Biochemist: The target is a bacterial 3-oxoacyl-(acyl-carrier-protein) reductase: MTHRVALITGGAKGIGRGIALDLAQQQWCVAICYRTSAAEAEETARAIEARGGRALTRRCDVSEPTAAREFAATVEKEWGHIDALINGAGPYHRVNLFDETVAGWNEMFDGNLHPIFYLAQAVAPGMKARKYGRIITFSMANTEQMVSQPDVTAHYIAKAGVLILTRTLAKLLAPHGITVNTISPGFIDSGSAPPEELAGMTKRIPAGYIGTVDDVVAAVRFLLGDDARYVNGANIQISGAWGI

The starting nanobody, numbered sequentially along its chain, is: QVQLVESGGGSVQAGGSLRLSCAASGNIDSILVMGWFRQGPGKEREGVASIKVISGATYYTDSVKGRFTISQDNAKNTIYLQMNSLKPEDTAMYFCAGSEISITKALKPEQYDYWGRGTQVTVSS

Modelled complex:
Amino acid sequence: MTHRVALITGGAKGIGRGIALDLAQQQWCVAICYRTSAAEAEETARAIEARGGRALTRRCDVSEPTAAREFAATVEKEWGHIDALINGAGPYHRVNLFDETVAGWNEMFDGNLHPIFYLAQAVAPGMKARKYGRIITFSMANTEQMVSQPDVTAHYIAKAGVLILTRTLAKLLAPHGITVNTISPGFIDSGSAPPEELAGMTKRIPAGYIGTVDDVVAAVRFLLGDDARYVNGANIQISGAWGI
Amino acid sequence: QVQLVESGGGSVQAGGSLRLSCAASGNIDSILVMGWFRQGPGKEREGVASIKVISGATYYTDSVKGRFTISQDNAKNTIYLQMNSLKPEDTAMYFCAGSEISITKALKPEQYDYWGRGTQVTVSS
């Protein structure tokens, strides 16, 4: 194997960036997309190459099915195949259910759930032909509890839907040597939370501390490795036992 | 639609200089890399130089390194190719190209989405 190829949505920052940089250390070819900030994407591309990877960036709103398909096709044209699809894009907002707009409601589904379907359809034929693939989806901690979420209702429903879609894809694609698994992060410090908020959250986490991007990246690395070939349809919660 | 219009071609004696310009217009916000390509008679189109629009990073094919300089003027949406110490083997039709993907050393024609009509450069001995 000369190169592994990853397509990472949401790869310019946060957890997606952490995954991109980890794969770069392993000399993967890494394709990332961005919606609005070309400068952030280019900085992440530079960091990928500094770590020994190869980088490709492109503007792509994956909530648009044609754009998602074209991004996957571009990566296959440039590097010949896609070994891993990392569905890291996930817009988020807080709004009480009865203050939510139709547009805001739709945005949570369009950005968190629907792109998984679009991109899976785009990459699956190539993965089937090669009898190899890894698809990672992102839910959130506590989605299996199916509890009331009055201030993040659409986002929560979309993230619960990710669990169902992941299991469906896993079952349909397993005969072709493809695994499809979900990671459900809890409280992860991506550098944006005020210190006072972090301190308050720590008391709620049984592990006693806020998780890091690297805690999530370690689970992704395991799922992308050969040792995870029999792990399929799983949901791995990375939360320090919060949300169970 | 993206439009790329080259100018500045012409005839020059060996050892001379020319400066090519390429003005980009239309929906150019998605263009991340611009490049210059050339095609001599009976030959395949080959990459000459490329520039990443955001960072300004530049790349050159070996045969022009040290003689040609690619640059950009973002206020005018224009890139340039300064060609010094020209040789007869530099004679070709020169094309401006633009790409919606950003990749290092983008010197392959298949990496580009948009093309100008070209401008002729002729270097006599």
């Amino acid at each position: 194997m000369t190169h592994r190829v990853a397509l990472i949505t949401g790869g310019a920052k946060g957890i997606g960036r952490g995954i991109a940089l980890d794969l770069a250390q392993q000399q993967w070819c890494v394709a990332i997309c961005y919606r609005t900030s070309a400068a952030e994407a280019e900085e992440t591309a530079r960091a990928i190459e500094a770590r020994g990877g190869r980088a490709l960036t492109r503007r792509c709103d994956v909530s648009e099915p044609t754009a998602a398909r074209e991004f996957a096709a571009t990566v296959e044209k440039e590097w010949g195949h896609i070994d891993a699809l990392i569905n890291g894009a996930g817009p988020y907002h807080r709004v009480n259910l009865f203050d939510e707009t139709v547009a805001g409601w739709n945005e949570m589904f369009d950005g968190n759930l629907h792109p998984i379907f679009y991109l899976a359809q785009a990459v699956a034929p190539g993965m089937k032909a090669r009898k190899y693939g890894r698809i990672i989806t992102f839910s959130m901690a506590n989605t299996e509890q199916m509890v009331s979420q009055p201030d993040v209702t659409a986002h929560y429903i979309a993230k619960a839907g990710v669990l169902i879609l992941t299991r469906t894809l896993a079952k349909l694609l397993a005969p072709h040597g493809i695994t499809v698994n979900t990671i459900s992060p809890g409280f992860i410090d991506s550098g944006s939370a005020p210190p006072e908020e972090l301190a308050g959250m720590t008391k709620r986490i049984p592990a006693g501390y806020i998780g890091t991007v690297d805690d999530v990246v370690a689970a992704v690395r395991f799922l992308l490795g050969d040792d995870a070939r029999y792990v399929n349809g799983a949901n791995i919660q990375i939360s320090g036992a919060w949300g169970i | 639609q993206v439009q790329l219009v080259e100018s500045g071609g012409g005839s020059v004696q060996a050892g001379g200089s020319l400066r090519l310009s390429c003005a980009a217009s239309g929906n150019i916000d998605s263009i991340l890399v611009m490049g210059w390509f050339r095609q001599g008679p009976g030959k395949e189109r080959e990459g000459v130089a490329s520039i990443k629009v955001i960072s300004g990073a530049t790349y050159y094919t070996d045969s022009v390194k040290g003689r040609f300089t690619i640059s950009q003027d973002n206020a005018k949406n224009t890139i340039y190719l300064q060609m010094n110490s020209l040789k007869p083997e530099d004679t070709a039709m020169y094309f401006c190209a633009g790409s919606e993907i950003s990749i290092t050393k983008a010197l392959k024609p298949e990496q580009y989405d948009y093309w100008g009509r070209g401008t002729q450069v002729t270097v006599s001995s």

Structural biologist: All structures and binding outcomes here are computed predictions, not experimental measurements.

Biochemist: What does D29R/S30N/I54V do to the nanobody?

Structural biologist: It ranks better and becomes the parent. In CDR1, S30 only grazes target R59, whereas the longer N30 hydrogen-bonds to it, although R29 puts a like charge nearby. In CDR2, V54 keeps isoleucine's packing on the target helix at A38, A39 and E42, and binder K52 gains a salt bridge to E42. The new polar contacts plausibly help, but no mutation is isolated.

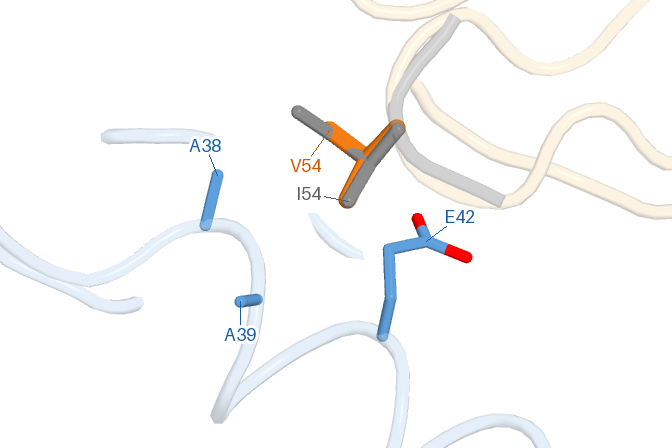
I54V beside target A38, A39 and E42, with the old side chain gray, the new one orange and target residues blue. Here and below, any dashes link polar atoms that lie close in one sampled model; some don't hold up in repeat predictions, and the text doesn't count them.

Biochemist: How about L32A/I101M/T104I?

Structural biologist: That ranks far worse, with no reliable placement on the target. In the parent, CDR1's L32 rests on target Y34, while in CDR3, I101 lies against L56 and R58 and T104 hydrogen-bonds to E49. Shortening the leucine, reshaping the isoleucine or removing the hydroxyl could each be costly.

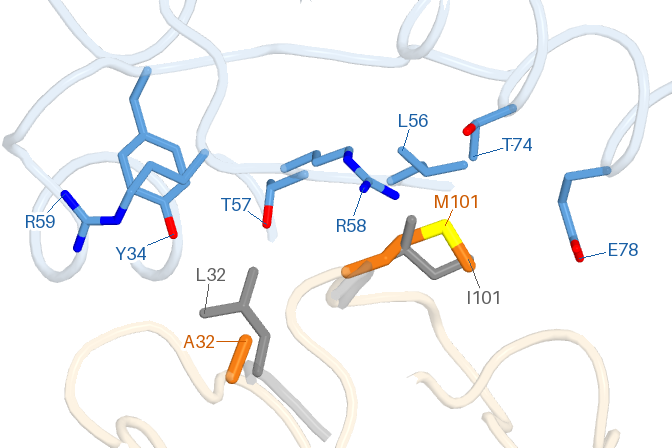
I101M and L32A near target Y34, L56 and R58.

Biochemist: And L32F/I101V/S102V?

Structural biologist: Computed binding drops sharply, and the docking is uncertain. The parent's S102 hydrogen-bonds to target E42 and pairs backbone to backbone with strand residue T57. Valine cannot make that side-chain bond, and the other mutations resize two hydrophobic contacts, so there are several suspects.

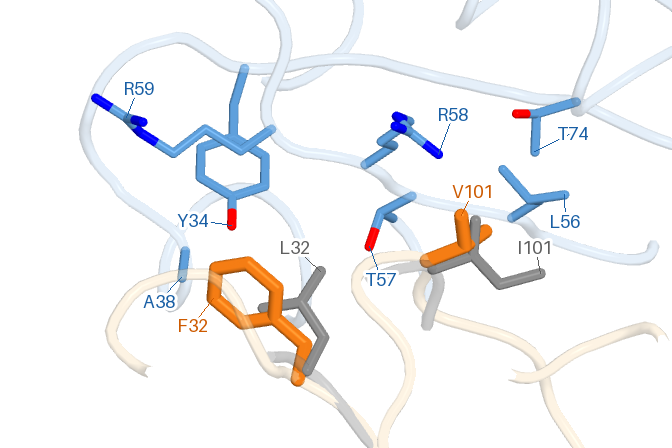
L32F and I101V overlaid on the parent's pose, near target Y34, L56 and R58.

Biochemist: What happens with I101P/S102Y/I103W, all in CDR3?

Structural biologist: The modelled interface deteriorates badly, leaving no trustworthy pose. Proline restricts the backbone right beside the pairing with target T57. Large rings replace both the small S102 and I103, which normally nestles against target E78 and W79, so crowding is also plausible.

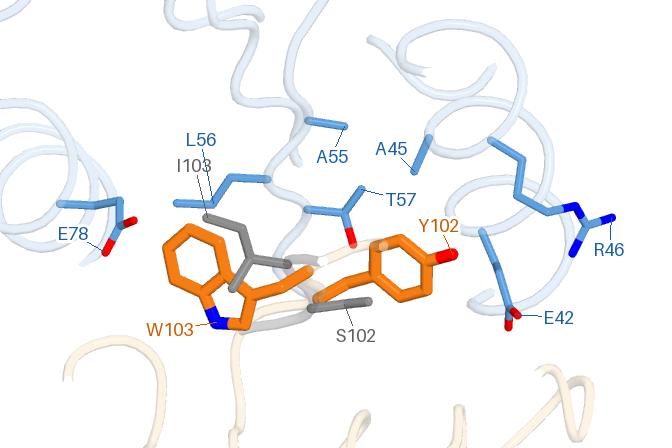
S102Y and I103W near target E42, T57 and E78.

Biochemist: What about V54L/S102D/I103V?

Structural biologist: It ranks far lower, without a settled binding position. Aspartate at 102 would face target E42 with a like charge where serine offers a hydrogen bond. The other two mutations reshape the packing against the target's helices and may contribute.

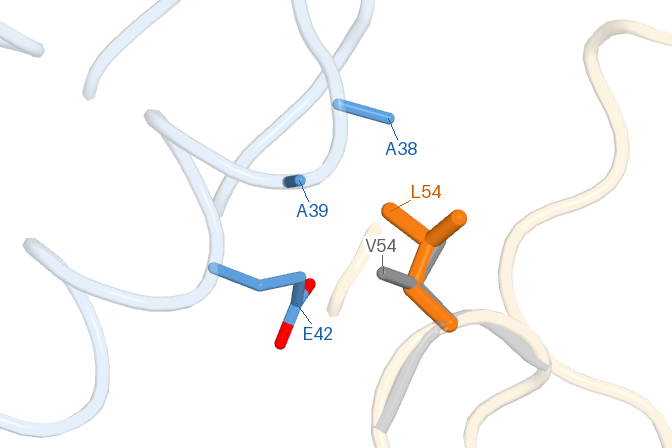
V54L superimposed on the parent's pose, beside target A38, A39 and E42.

Biochemist: And S102Y/I103D/E110Q?

Structural biologist: This is predicted to be very harmful, and no dependable complex emerges. Besides replacing the serine, it would put a carboxylate against target E78 and W79, where the parent has a hydrophobic group. Binder E110 bonds to target K77 through backbone, which glutamine could in principle preserve.

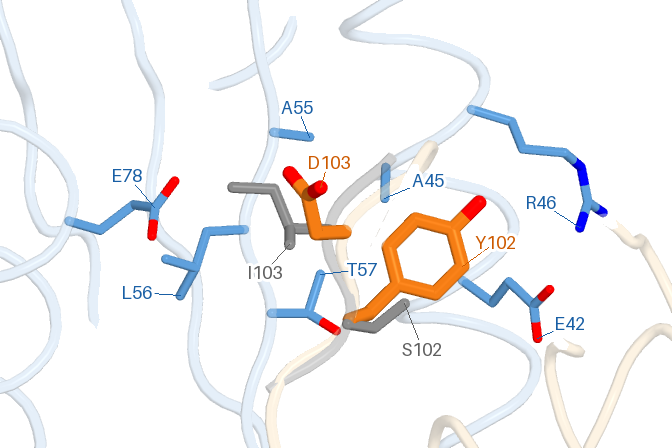
S102Y and I103D near target E42, T57 and E78.

Biochemist: How does V33T/K52R/T104K fare?

Structural biologist: Computed binding goes up, making this the new parent. K52 pairs only with target E42, but arginine's broad charged tip bridges both E42 and E49, a likely benefit on this acidic helix. K104 gives up threonine's hydrogen bond and merely brushes E49 and A55, while binder position 33 has no steady contact either way. Elsewhere, binder R29 settles against target R59, and L32 takes over from I101 in packing on target R58.

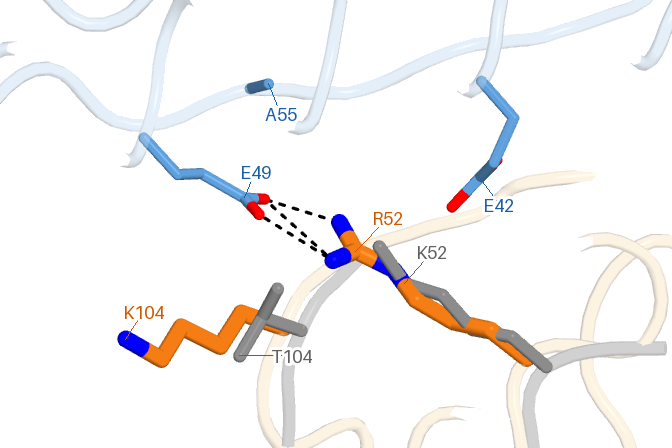
K52R and T104K with target E42, E49 and A55.

Biochemist: From there, what does R52H/V54I/I101A do?

Structural biologist: It ranks much worse and cannot be placed with confidence. Histidine is shorter and mostly neutral, a poor substitute for bridging target E42 and E49, and alanine would surrender most of the packing on target L56. Isoleucine at 54 docks in the starting design, so I suspect it least.

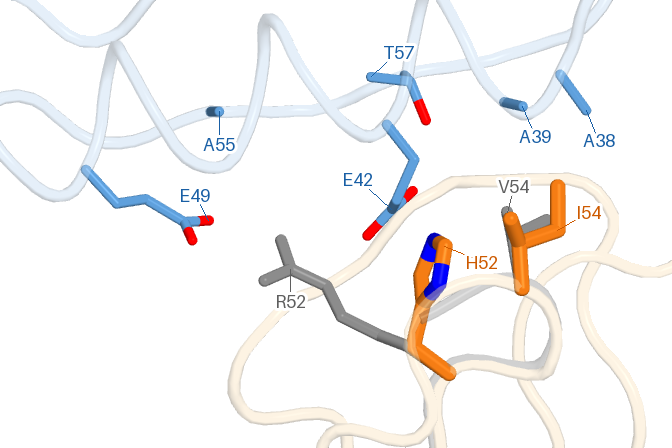
V54I and R52H laid onto the parent's pose, near target A38, A39, E42 and E49.

Biochemist: And L32G/R52K/V54Y?

Structural biologist: The ranking falls steeply, with the pose unresolved. Glycine removes the side chain lying on target Y34 and R58, and tyrosine may be too bulky against A38, A39 and E42. Lysine at 52 works in earlier designs, though it reaches only E42.

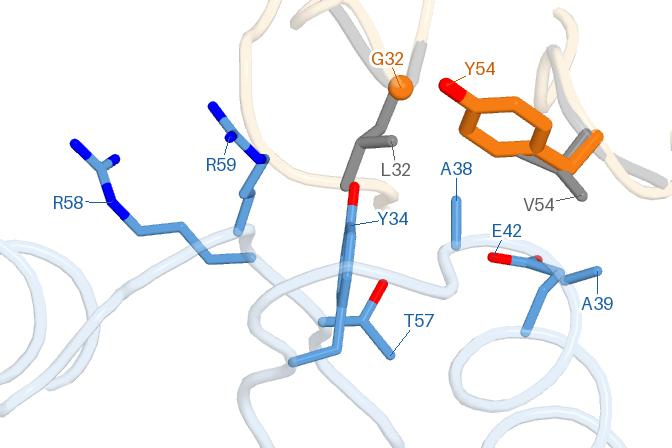
V54Y and L32G overlaid on the parent's pose, near target Y34, A38, A39 and E42.

Biochemist: What about S55T/A57T/I101L?

Structural biologist: The modelled interface deteriorates greatly, and the contacts don't explain why. Binder position 55 still touches target E42, position 57 still has no steady partner, and L101 meets target L56 as isoleucine does. Every variant replacing I101 ranks far lower, suggesting its shape matters, but each carries other mutations too.

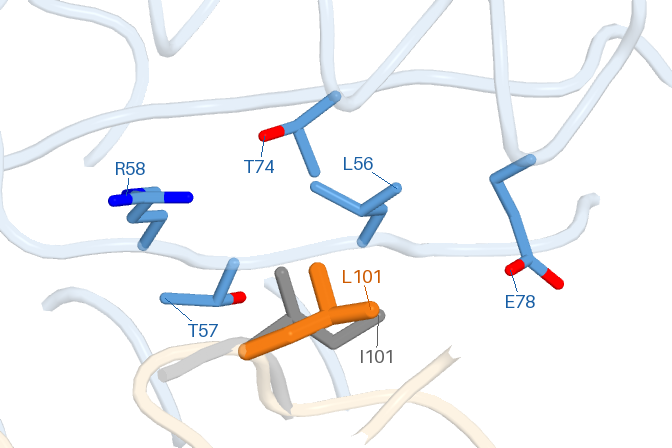
I101L beside target L56, T57 and R58.

Biochemist: How does N30D/S99L/K104A compare?

Structural biologist: It is predicted to be harmless but no better, so the parent stays. D30 turns the hydrogen bond with target R59 into a salt bridge, and I101 regains target R58. A104 only skims target E49, and CDR3 position 99 makes no steady contact before or after. Unless effects cancel, the charge pair adds little and the lysine is dispensable.

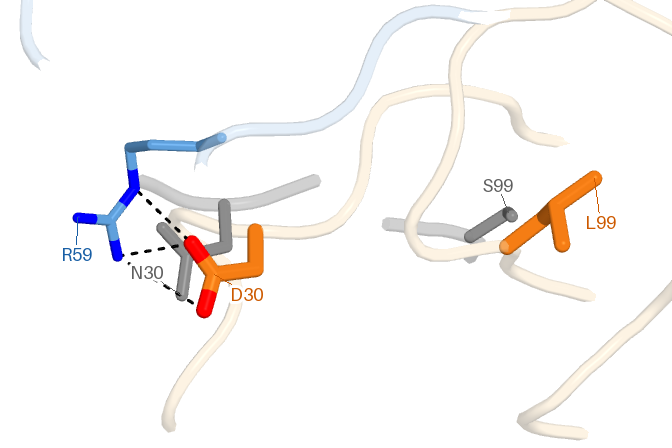
N30D and S99L with target R59.

Biochemist: And R29D/L32N/S99L?

Structural biologist: That one ranks worse. D29 removes the like charge near target R59 but also the packing against it. N32 trades leucine's packing on target Y34 and R58 for a hydrogen bond to Y34, while I101 again picks up R58. L99 remains out of steady contact and appears in the neutral variant too, so lost CDR1 packing seems the likelier cause.

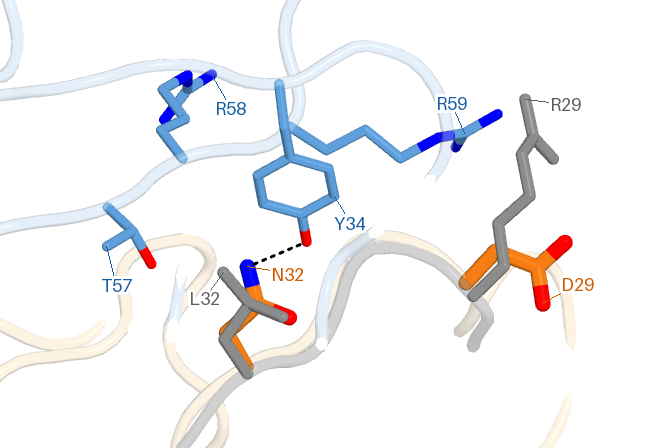
L32N and R29D near target Y34, R58 and R59.

Biochemist: What does R29S/L32I/V54E give?

Structural biologist: Computed binding goes down. S29 hardly reaches target R59, and I32, despite matching leucine's size, only grazes Y34, T57 and R58. E54 keeps valine's contacts but brings a negative charge beside target E42. Binder R52 and S55 add contacts to E42, and K104 to E49, apparently without making up for the looser CDR1 or that charge.

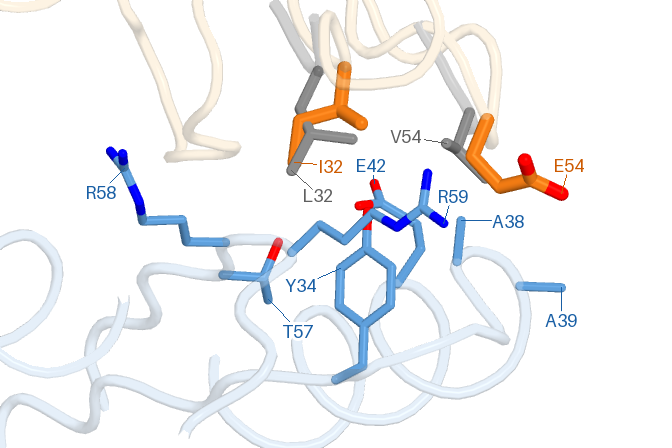
V54E and L32I near target Y34, A38, A39, E42 and R58.

Biochemist: And K104L/E110S/Q111K?

Structural biologist: It ranks lower than the parent. L104 now leans on target E49, and S110 retains the backbone hydrogen bond to K77. K111 replaces glutamine's hydrogen bond and packing on target E78 with a salt bridge. That lost packing might matter, but the contacts offer no clear explanation.

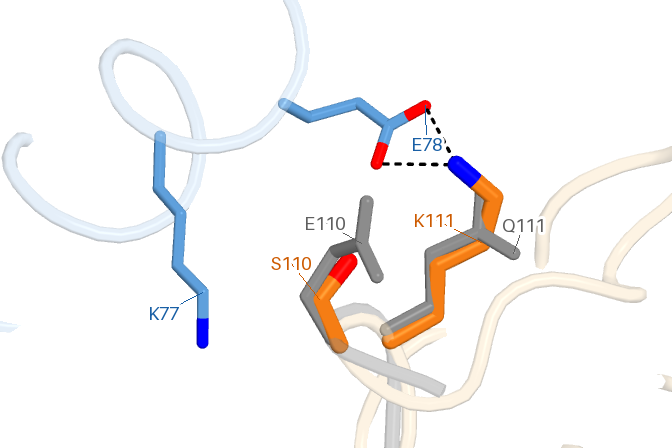
Q111K and E110S beside target K77 and E78.

Biochemist: What about S55W/K105G/K108R?

Structural biologist: The modelled interface improves, and these mutations are kept. S55 touches target E42, whereas W55 spreads its ring over A45, R46 and E49, where a methyl group and the stems of long side chains offer a packing surface. In CDR3, K108 scarcely reaches target E78, but R108 forms a salt bridge with it. Position 105 has no steady contact either way. Both gains plausibly help, even though binder R29 and L32 lose their packing on target R59 and R58, respectively.

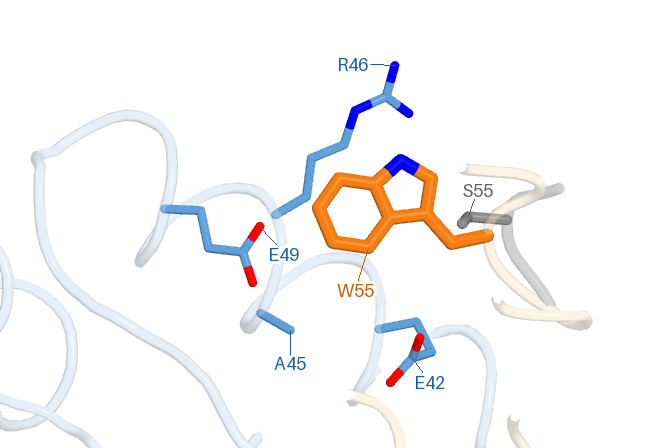
S55W against target E42, A45, R46 and E49.

Biochemist: Which design is best overall?

Structural biologist: That last variant, which combines D29R/S30N/I54V, V33T/K52R/T104K and S55W/K105G/K108R. It ranks far better than the start, with a confidently predicted interface: QVQLVESGGGSVQAGGSLRLSCAASGNIRNILTMGWFRQGPGKEREGVASIRVVWGATYYTDSVKGRFTISQDNAKNTIYLQMNSLKPEDTAMYFCAGSEISIKGALRPEQYDYWGRGTQVTVSS

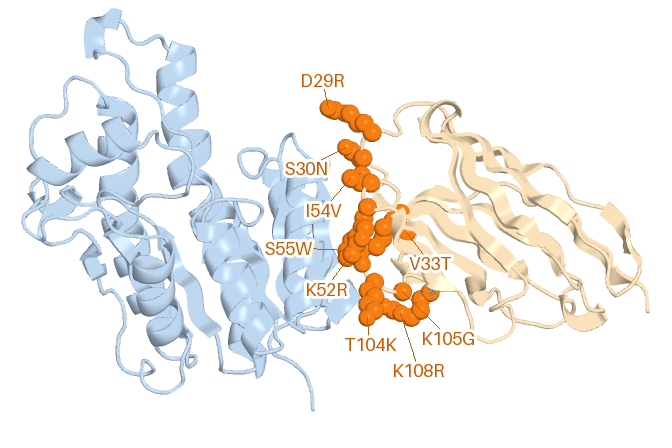
The final complex, with the target pale blue, the binder pale orange and side chains that differ from the start as orange spheres.

Biochemist: So what does this target want from a binder?

Structural biologist: The predictions favor keeping the CDR3 core: E100 paired with target R58, I101 on L56, a small hydrogen-bonding S102 at E42 with its backbone against T57, and hydrophobic I103 on L56, E78 and W79. Further along the loop, R108 and Q111 engage target E78, and E110 makes a backbone bond to K77.

Against the helix from target A38 to E49, they favor a CDR2 with arginine at 52, which in the final design pairs only with E49, compact valine at 54 and a broad aromatic at 55. In CDR1, they favor leucine at 32 on target Y34 and a polar partner for R59 at 30.

They disfavor replacing L32 or residues 101 to 103, even conservatively, and putting acids near target E42 or E78. An added salt bridge does not guarantee a better ranking. Since the mutations always come in groups, each single-position preference remains an inference.